The binder covered a largely hydrophobic surface on a DUF4279 domain-containing protein from Zooshikella ganghwensis, comprising two exposed strand edges and an adjoining helix. All structures and binding effects described here were computed, and none of the binders was made or assayed.

Target sequence: MIMKNSTVKTYFLVADFSISTDEVSKILCLKPSDCANKAEIKNNQIGEPFKVINSYWELSLSTDTDPDLENYIINLIDILKERSSNINNLQKIAPNSELNIMLNVTIKPNCSFPGLLLSPKHMKFLVEHNINLVIDFM

Starting binder: MRRRRVSITLRYDEEDRALRITQRVIDYDTGEYLEEETLEIPEDDLDDHLPLVFTVTEDEDGDLHLDISLRPEPRER

Predicted structure:
């Protein structure tokens, strides 16, 4: 197969907030890739309507086939690092918000998965801003 | 076909001042957590265990297995 490595979707997720998604965007000075307020009606990928149970705000990077997972994390951290004060303000305004970096890794059958090395520099950024890292392998 | 998937969550606990690393084995179809293990690393010891190395392997049935290795020689400095 042309693609021998896993595919990765990487996004920054803000959850568990009661302010509007427009307010999150304004505070962060970032345009989300996807967002919805609680109770908003949206369609899933097969066209079925559903009511959003909890507000969410997502910023995703373009999906590609880079085999180095840390590059996905680094690129997202670089964007967030430029917004360090905005993230702090968001946490003051919406103290119950949960901040996550999400990696959804799809490992194709009989494909190898390169390891992931998470450097001290990047761990310290996550700790400083209380950002969780969640990696799902499927 | 995979019946299980694996997940890692790294979360800093401000109250305990510790990084929590949670490994989960999850039923692929239902999303139920089948197994859960948590390692806690105090913030003061964090540099002794970085970098973290994650590896994922696939067994004969196609199920994924996660191995998390802390730096093998954290005391060398």
């Amino acid at each position: 197969m042309i693609m021998k490595n896993s595919t990765v979707k990487t996004y920054f997720l803000v959850a568990d907030f009661s302010i509007s998604t427009d307010e999150v965007s304004k505070i962060l000075c970032l345009k989300p890739s996807d967002c919805a307020n609680k109770a908003e009606i949206k369609n899933n990928q097969i066209g079925e309507p559903f009511k959003v149970i909890n507000s969410y705000w997502e910023l995703s990077l373009s999906t590609d086939t880079d085999p180095d997972l840390e590059n996905y994390i680094i690129n997202l951290i670089d964007i967030l690092k430029e917004r360090s004060s905005n993230i702090n303000n968001l946490q003051k305004i919406a103290p119950n918000s949960e901040l996550n970096i999400m990696l959804n890794v799809t490992i194709k059958p009989n494909c190898s998965f390169p390891g992931l090395l998470l450097s001290p520099k990047h761990m310290k950024f996550l700790v400083e801003h209380n950002i969780n890292l969640v990696i799902d392998f499927m | 076909m995979r019946r299980r998937r694996v997940s890692i969550t790294l979360r800093y606990d401000e109250e305990d001042r510790a990084l929590r690393i949670t490994q989960r084995v999850i039923d692929y179809d239902t999303g139920e957590y089948l197994e859960e293990e948590t390692l806690e690393i105090p913030e003061d010891d964090l540099d002794d265990h970085l970098p973290l190395v994650f590896t994922v392997t696939e067994d004969e049935d196609g199920d994924l297995h996660l191995d998390i290795s802390l730096r093998p020689e954290p005391r060398e400095r």

In the starting design, the binder's first strand paired with target Leu133, Ile135 and Phe137, and its fourth strand with target Leu116 and Leu118. Each variant was built on, and compared with, the best design so far, termed the current lead.

## Variant 1

Ile8Leu was predicted to diminish binding sharply. In the binder's first strand, Ile8 had formed a backbone hydrogen bond with target Ile135. The variant could not be placed reliably on the target, leaving the cause unresolved.

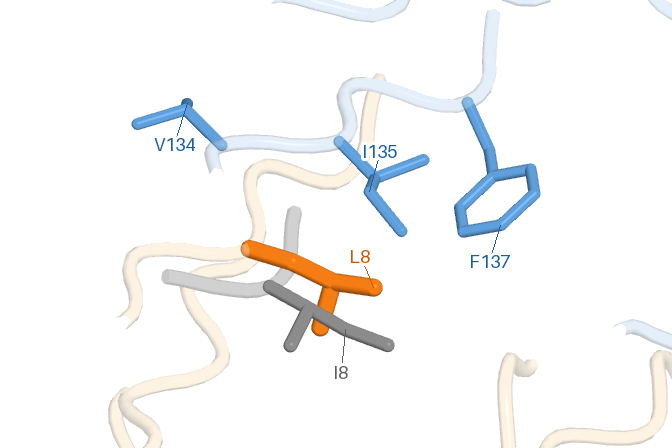
Ile8Leu overlaid on the earlier pose near Val134, Ile135 and Phe137, with the old side chain gray, the new one orange and target residues blue. In every panel, a dashed line is a polar contact in that particular model; some don't hold up in repeat predictions, and the text doesn't count them.

## Variant 2

Val6Ile was predicted to boost binding greatly and became the current lead. Both residues hydrogen-bonded through the backbone to target Phe137 and packed against it. Isoleucine retains the β-branching that suits a strand, and its extra carbon may have adjusted the fit. Binder Leu19 and Glu43 gained target Val127, while Leu46 replaced Leu10 and Leu50 against target Met123.

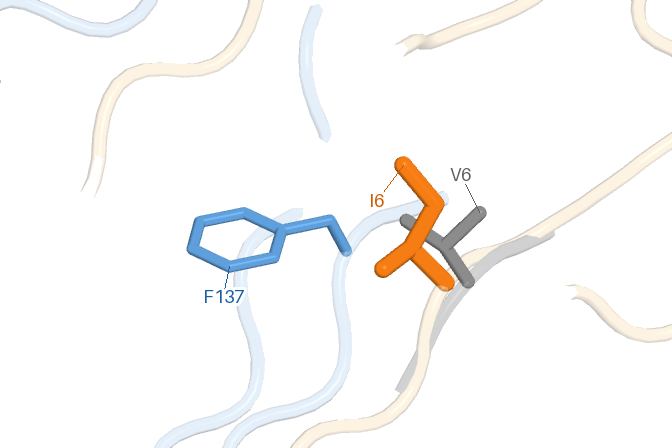
Val6Ile beside target Phe137.

## Variant 3

With Tyr28Arg/Phe54Val, predicted binding was essentially unchanged, and the pair was not retained. Arg28, in a loop, newly reached target Met138. In the fourth strand, Val54 kept its backbone bond and packing with target Leu116 but exchanged Leu118 for Phe137, possibly an even trade of hydrophobic partners.

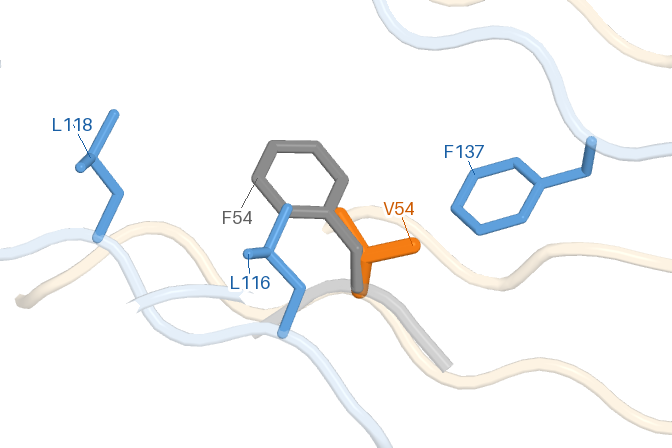
Phe54Val with target Leu116, Leu118 and Phe137.

## Variant 4

Arg5Tyr/Ile8Leu was less likely to bind, by the model. Tyr5 added target Asp136 to the existing Met138 contact, while Leu8 packed against Ile135 instead of Phe137. The helix contacts gained with Val6Ile also reverted, which may have contributed, although neither substitution could be singled out.

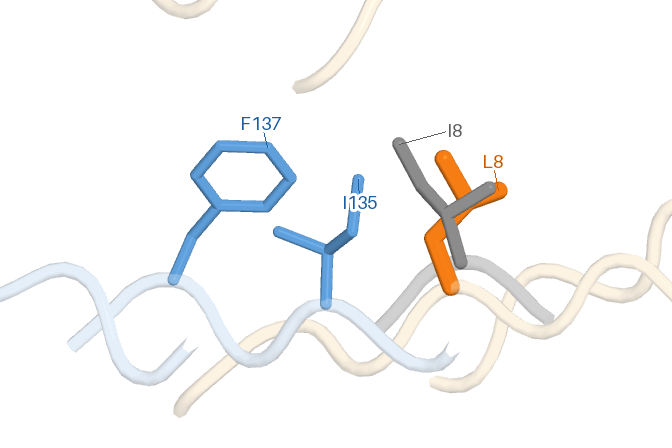
Ile8Leu with target Ile135 and Phe137.

## Variant 5

Arg5Tyr/Ser7Arg/Pro51Gln/Phe54Val was predicted to improve binding, and all four substitutions were carried forward. Ser7 had hydrogen-bonded to target Asp136, whereas Arg7 formed a salt bridge with that carboxylate and also lay against Val134. Tyr5 covered target Asp136 and Met138, and Val54 again traded Leu118 for Phe137. Gln51 only grazed target Leu117 and Pro120, where proline had packed. The charge pair was a plausible contributor, but its effect was not isolated.

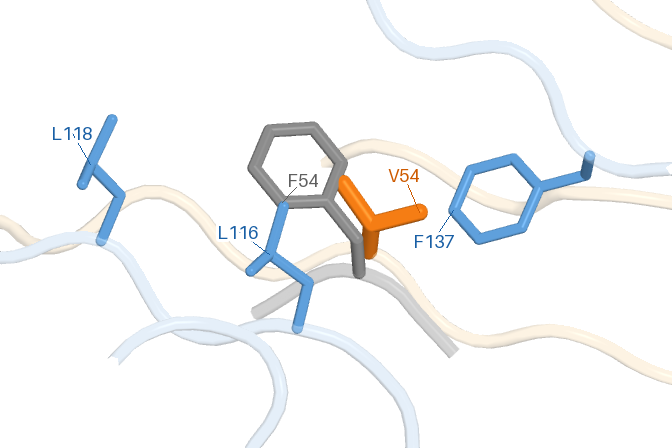
Phe54Val alongside target Leu116, Leu118 and Phe137.

## Variant 6

Tyr12Ile/Leu52Trp was expected to hurt binding severely. Tyr12 had rested on target Val127, and Leu52 had paired with the Leu118 backbone while packing against Leu118 and Met123. No dependable arrangement of the complex emerged. Tryptophan may have crowded this junction of strand and helix, or isoleucine may have been a poor substitute for the aromatic ring.

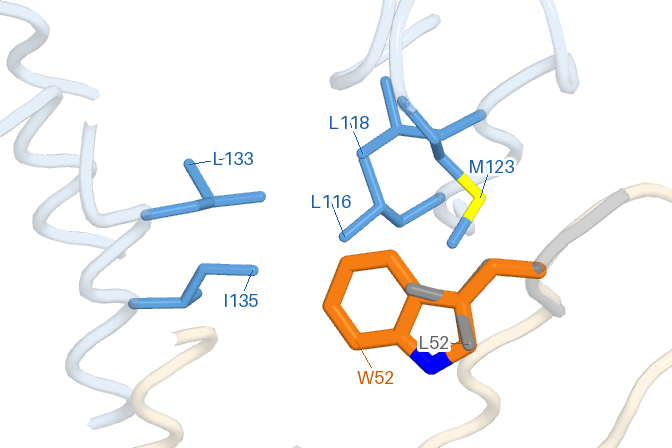
Leu52Trp near target Leu116, Leu118, Met123, Leu133 and Ile135.

## Variant 7

Predicted binding was reduced by Tyr12Phe/Leu64Arg. Phe12 preserved the contact with target Val127. In the fifth strand, Arg64 gave up leucine's packing against target Phe137 and hydrogen-bonded to the Cys111 backbone, while binder Arg2 lost its bonds to Ile107 and Met138. Introducing a charge beside a hydrophobic patch seemed the likelier cause.

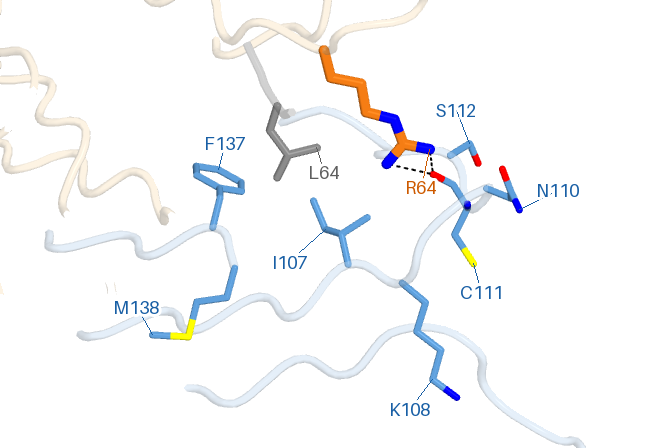
Leu64Arg near target Ile107, Cys111, Phe137 and Met138.

## Variant 8

Arg3Lys/Ile8Leu was more likely to bind, by the model, and became the current lead. Neither residue at loop position 3 had a persistent target contact. Leu8 kept its backbone bond and now packed against both target Ile135 and Phe137, while binder Glu58 gained Phe113. Given variants 1 and 4, leucine's effect apparently depended on the surrounding sequence. The smaller Val54, which here withdrew from Phe137, may have left it room, although a contribution from Lys3 was not excluded.

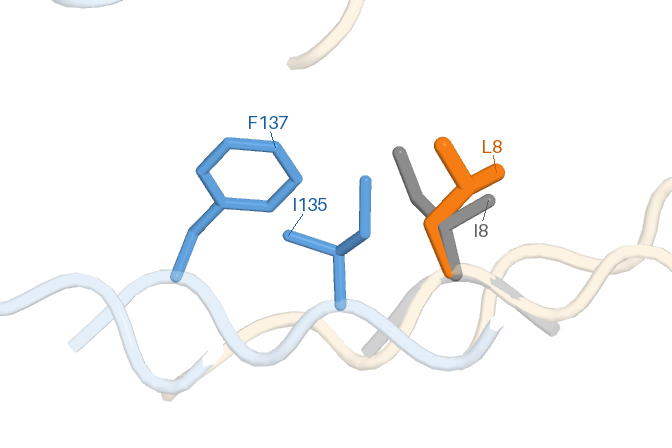
Ile8Leu beside target Ile135 and Phe137.

## Variant 9

Tyr5Phe/Leu10Asp/Arg11Glu/Tyr12Arg was predicted to impair binding heavily. The binder shifted, and all four positions lost their target contacts, including Leu10 with Leu133, Tyr12 with Val127 and the Arg11 salt bridge with Glu98. Aspartate suits a hydrophobic site poorly, and Glu11 could have repelled Glu98, so several causes were possible.

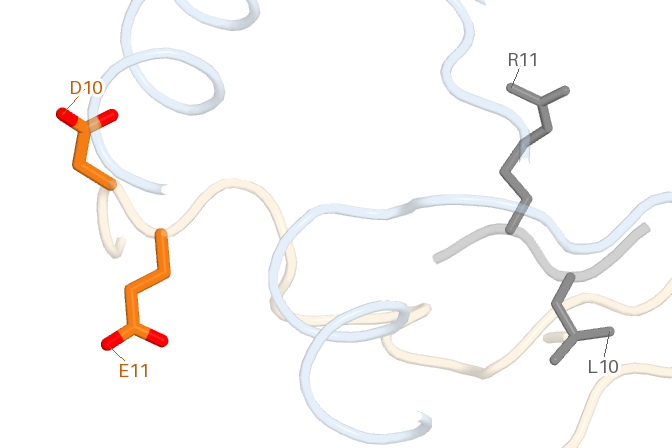
Leu10Asp and Arg11Glu, with the old binder overlaid on the new pose and no target residue near enough to draw.

## Variant 10

Ile6Met/Leu10Gly/Glu43Asp/Leu64Ser also gave a large fall in predicted binding. Met6 packed against target Phe137, but the pose moved. Gly10 kept only the backbone bond to Leu133, Ser64 lost Ile107 and Phe137, and Asp43 lost a marginal contact with Val127. Removing two leucine side chains probably left the paired strands poorly supported.

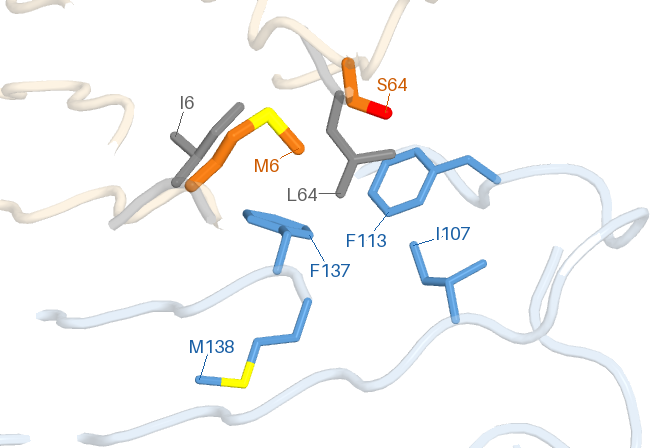
Ile6Met and Leu64Ser with target Ile107, Phe113, Phe137 and Met138.

## Variant 11

His49Asn left predicted binding about the same and was not kept. Both side chains merely brushed target Pro120 from a binder loop, consistent with a peripheral position.

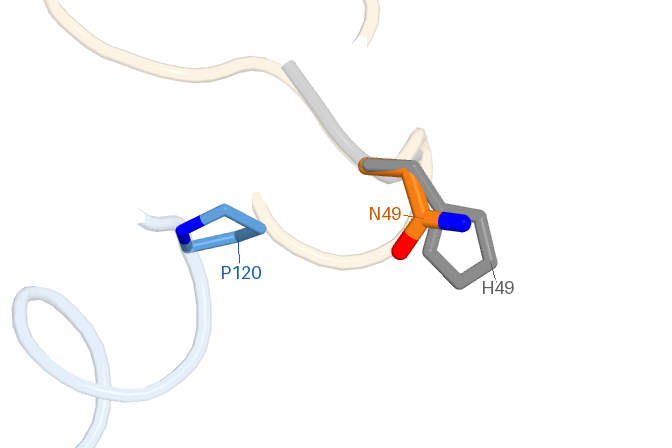
His49Asn near target Pro120.

## Variant 12

Thr9Ile/Thr57Ser was expected neither to help nor to hurt, and the current lead stood. Ile9 packed against target Val134, which threonine had only skimmed, and Ser57 came lightly into contact with Phe113. The added hydrophobic contact brought no evident benefit.

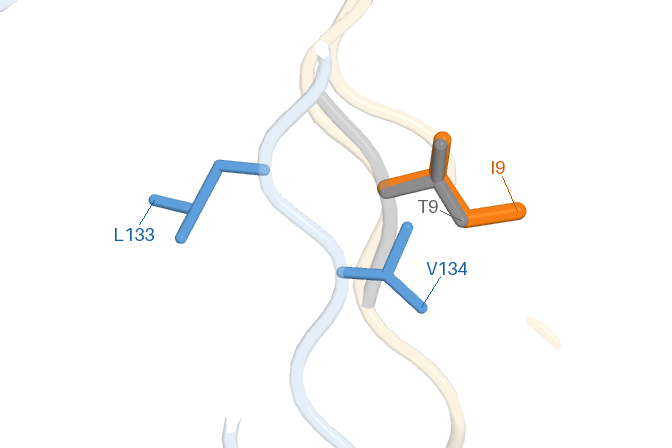
Thr9Ile with target Leu133 and Val134.

## Variant 13

Asp47Glu/Thr57Ser made no appreciable difference to predicted binding and was set aside. On the binder's helix, Glu47 remained as loosely associated with target Lys124 as aspartate had been, and Ser57 again just reached Phe113.

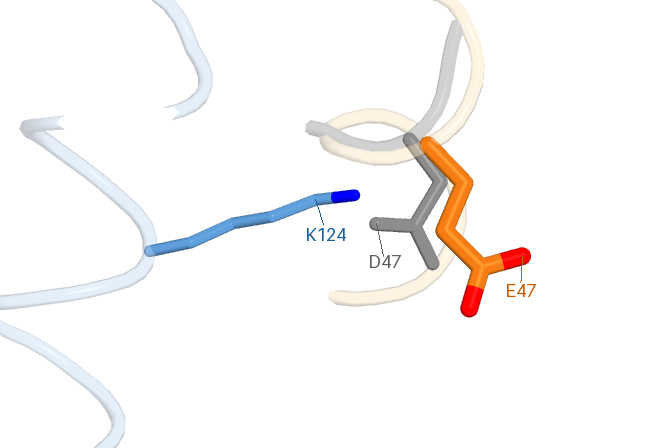
Asp47Glu near target Lys124.

## Variant 14

Asp47Glu alone was likewise neutral in the model and was not adopted. The longer side chain did form a salt bridge with target Lys124, but such pairs often contribute little when water competes for both charges.

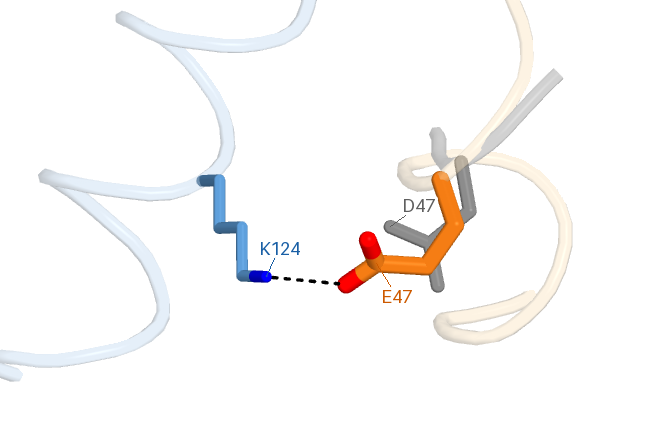
Asp47Glu with target Lys124.

## Variant 15

Leu52Asp/Leu64Arg was far less likely to bind, by the model. Position 52 lost its backbone bond to target Leu118 and its packing on Met123, and position 64 lost Ile107 and Phe137. The binder shifted, and Val54 separated from target Leu116. Charges at two hydrophobic sites probably disrupted the pairing of the fourth strand.

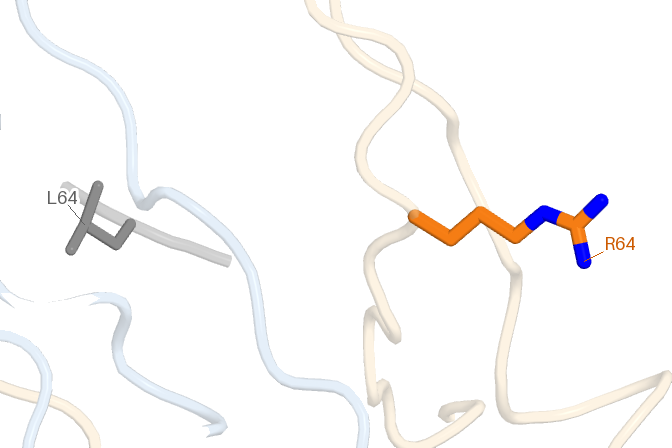
Leu64Arg, with the old binder overlaid on the new pose and no target residue within drawing range.

## Variant 16

Predicted binding held steady with Tyr28Arg/Asp47Glu, which was not carried forward. Arg28 lost tyrosine's packing against target Met138, and Glu47 made no lasting contact with Lys124. Binder Leu64 picked up Met138, perhaps compensating.

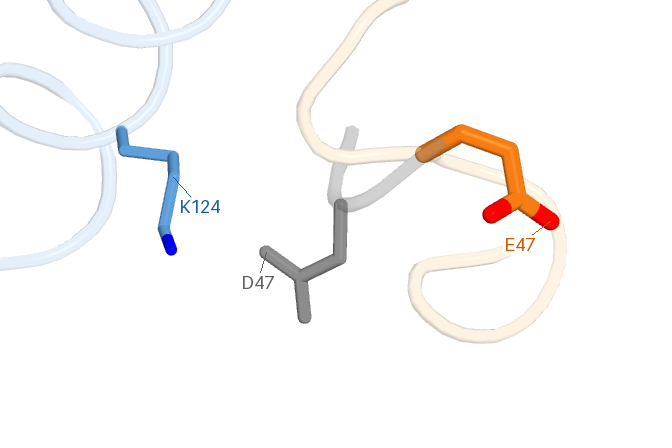
Asp47Glu and target Lys124.

## Variant 17

Leu10Trp had little effect on predicted binding, so leucine was retained. Tryptophan preserved the interactions with target Leu133 and extended to Leu118, Met123, Leu126 and Asn132. Binder Leu8, however, lost Ile135 and Phe137, suggesting that the larger ring gained packing at its neighbor's expense.

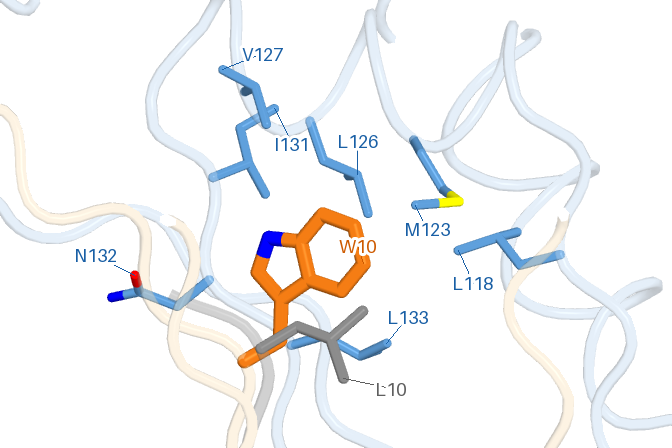
Leu10Trp among target Leu118, Met123, Leu126, Asn132 and Leu133.

## Variant 18

Val54Ile/Leu64Gln was predicted to diminish binding markedly. Ile54 maintained valine's interactions with target Leu116, but polar Gln64 lost Phe137 and scarcely reached Ile107. Binder Leu8 and Leu10 also lost packing against Phe137 and Leu133, respectively. Leu64Gln was the more obvious suspect, although crowding by Ile54 remained possible.

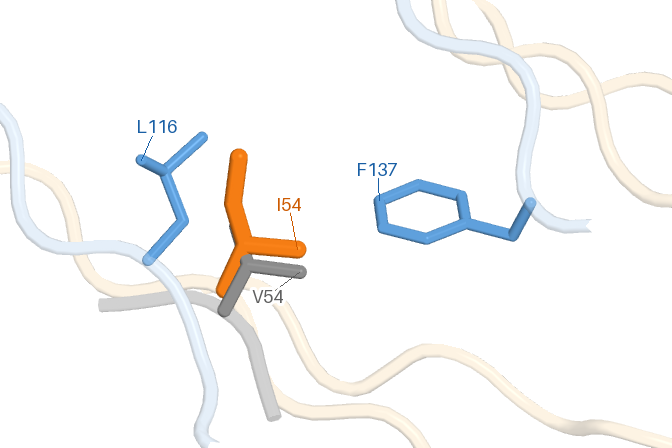
Val54Ile with target Leu116 and Phe137.

## The final design and the target's preferences

Variant 8 was the best design overall. It carried Arg3Lys/Arg5Tyr/Val6Ile/Ser7Arg/Ile8Leu/Pro51Gln/Phe54Val, had a confidently modelled interface and was predicted to bind far better than the starting design.

Final binder: MRKRYIRLTLRYDEEDRALRITQRVIDYDTGEYLEEETLEIPEDDLDDHLQLVVTVTEDEDGDLHLDISLRPEPRER

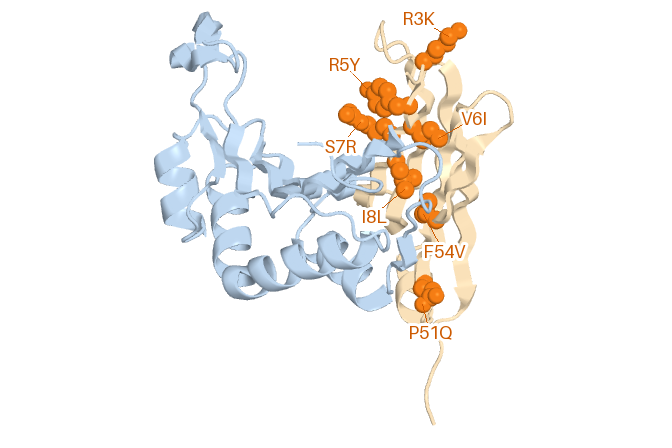
The final complex, with the target pale blue, the binder pale orange and side chains differing from the start shown as orange spheres.

The predictions favored a binder that paired with both target strand edges, through binder positions 6, 8 and 10 on one side and 52 and 54 on the other, and backed that pairing with aliphatic side chains. Isoleucine at position 6 gave the only gain traceable to a single substitution. Leucine was favored at 10 against target Leu133, at 52 against Met123 and at 64 against Ile107 and Phe137. Leucine at 8 was favored only in a background that included Val54.

Around this core, the favored design placed Tyr5 over target Met138, Tyr12 on Val127, and Arg7 and Arg11 opposite the acidic Asp136 and Glu98. Changes at binder positions 9, 28, 47, 49 and 57 offered no evident advantage. The predictions argued against charged, polar or very small residues at 10, 52 and 64, and against added bulk at 52, although those substitutions were only examined in combination with others.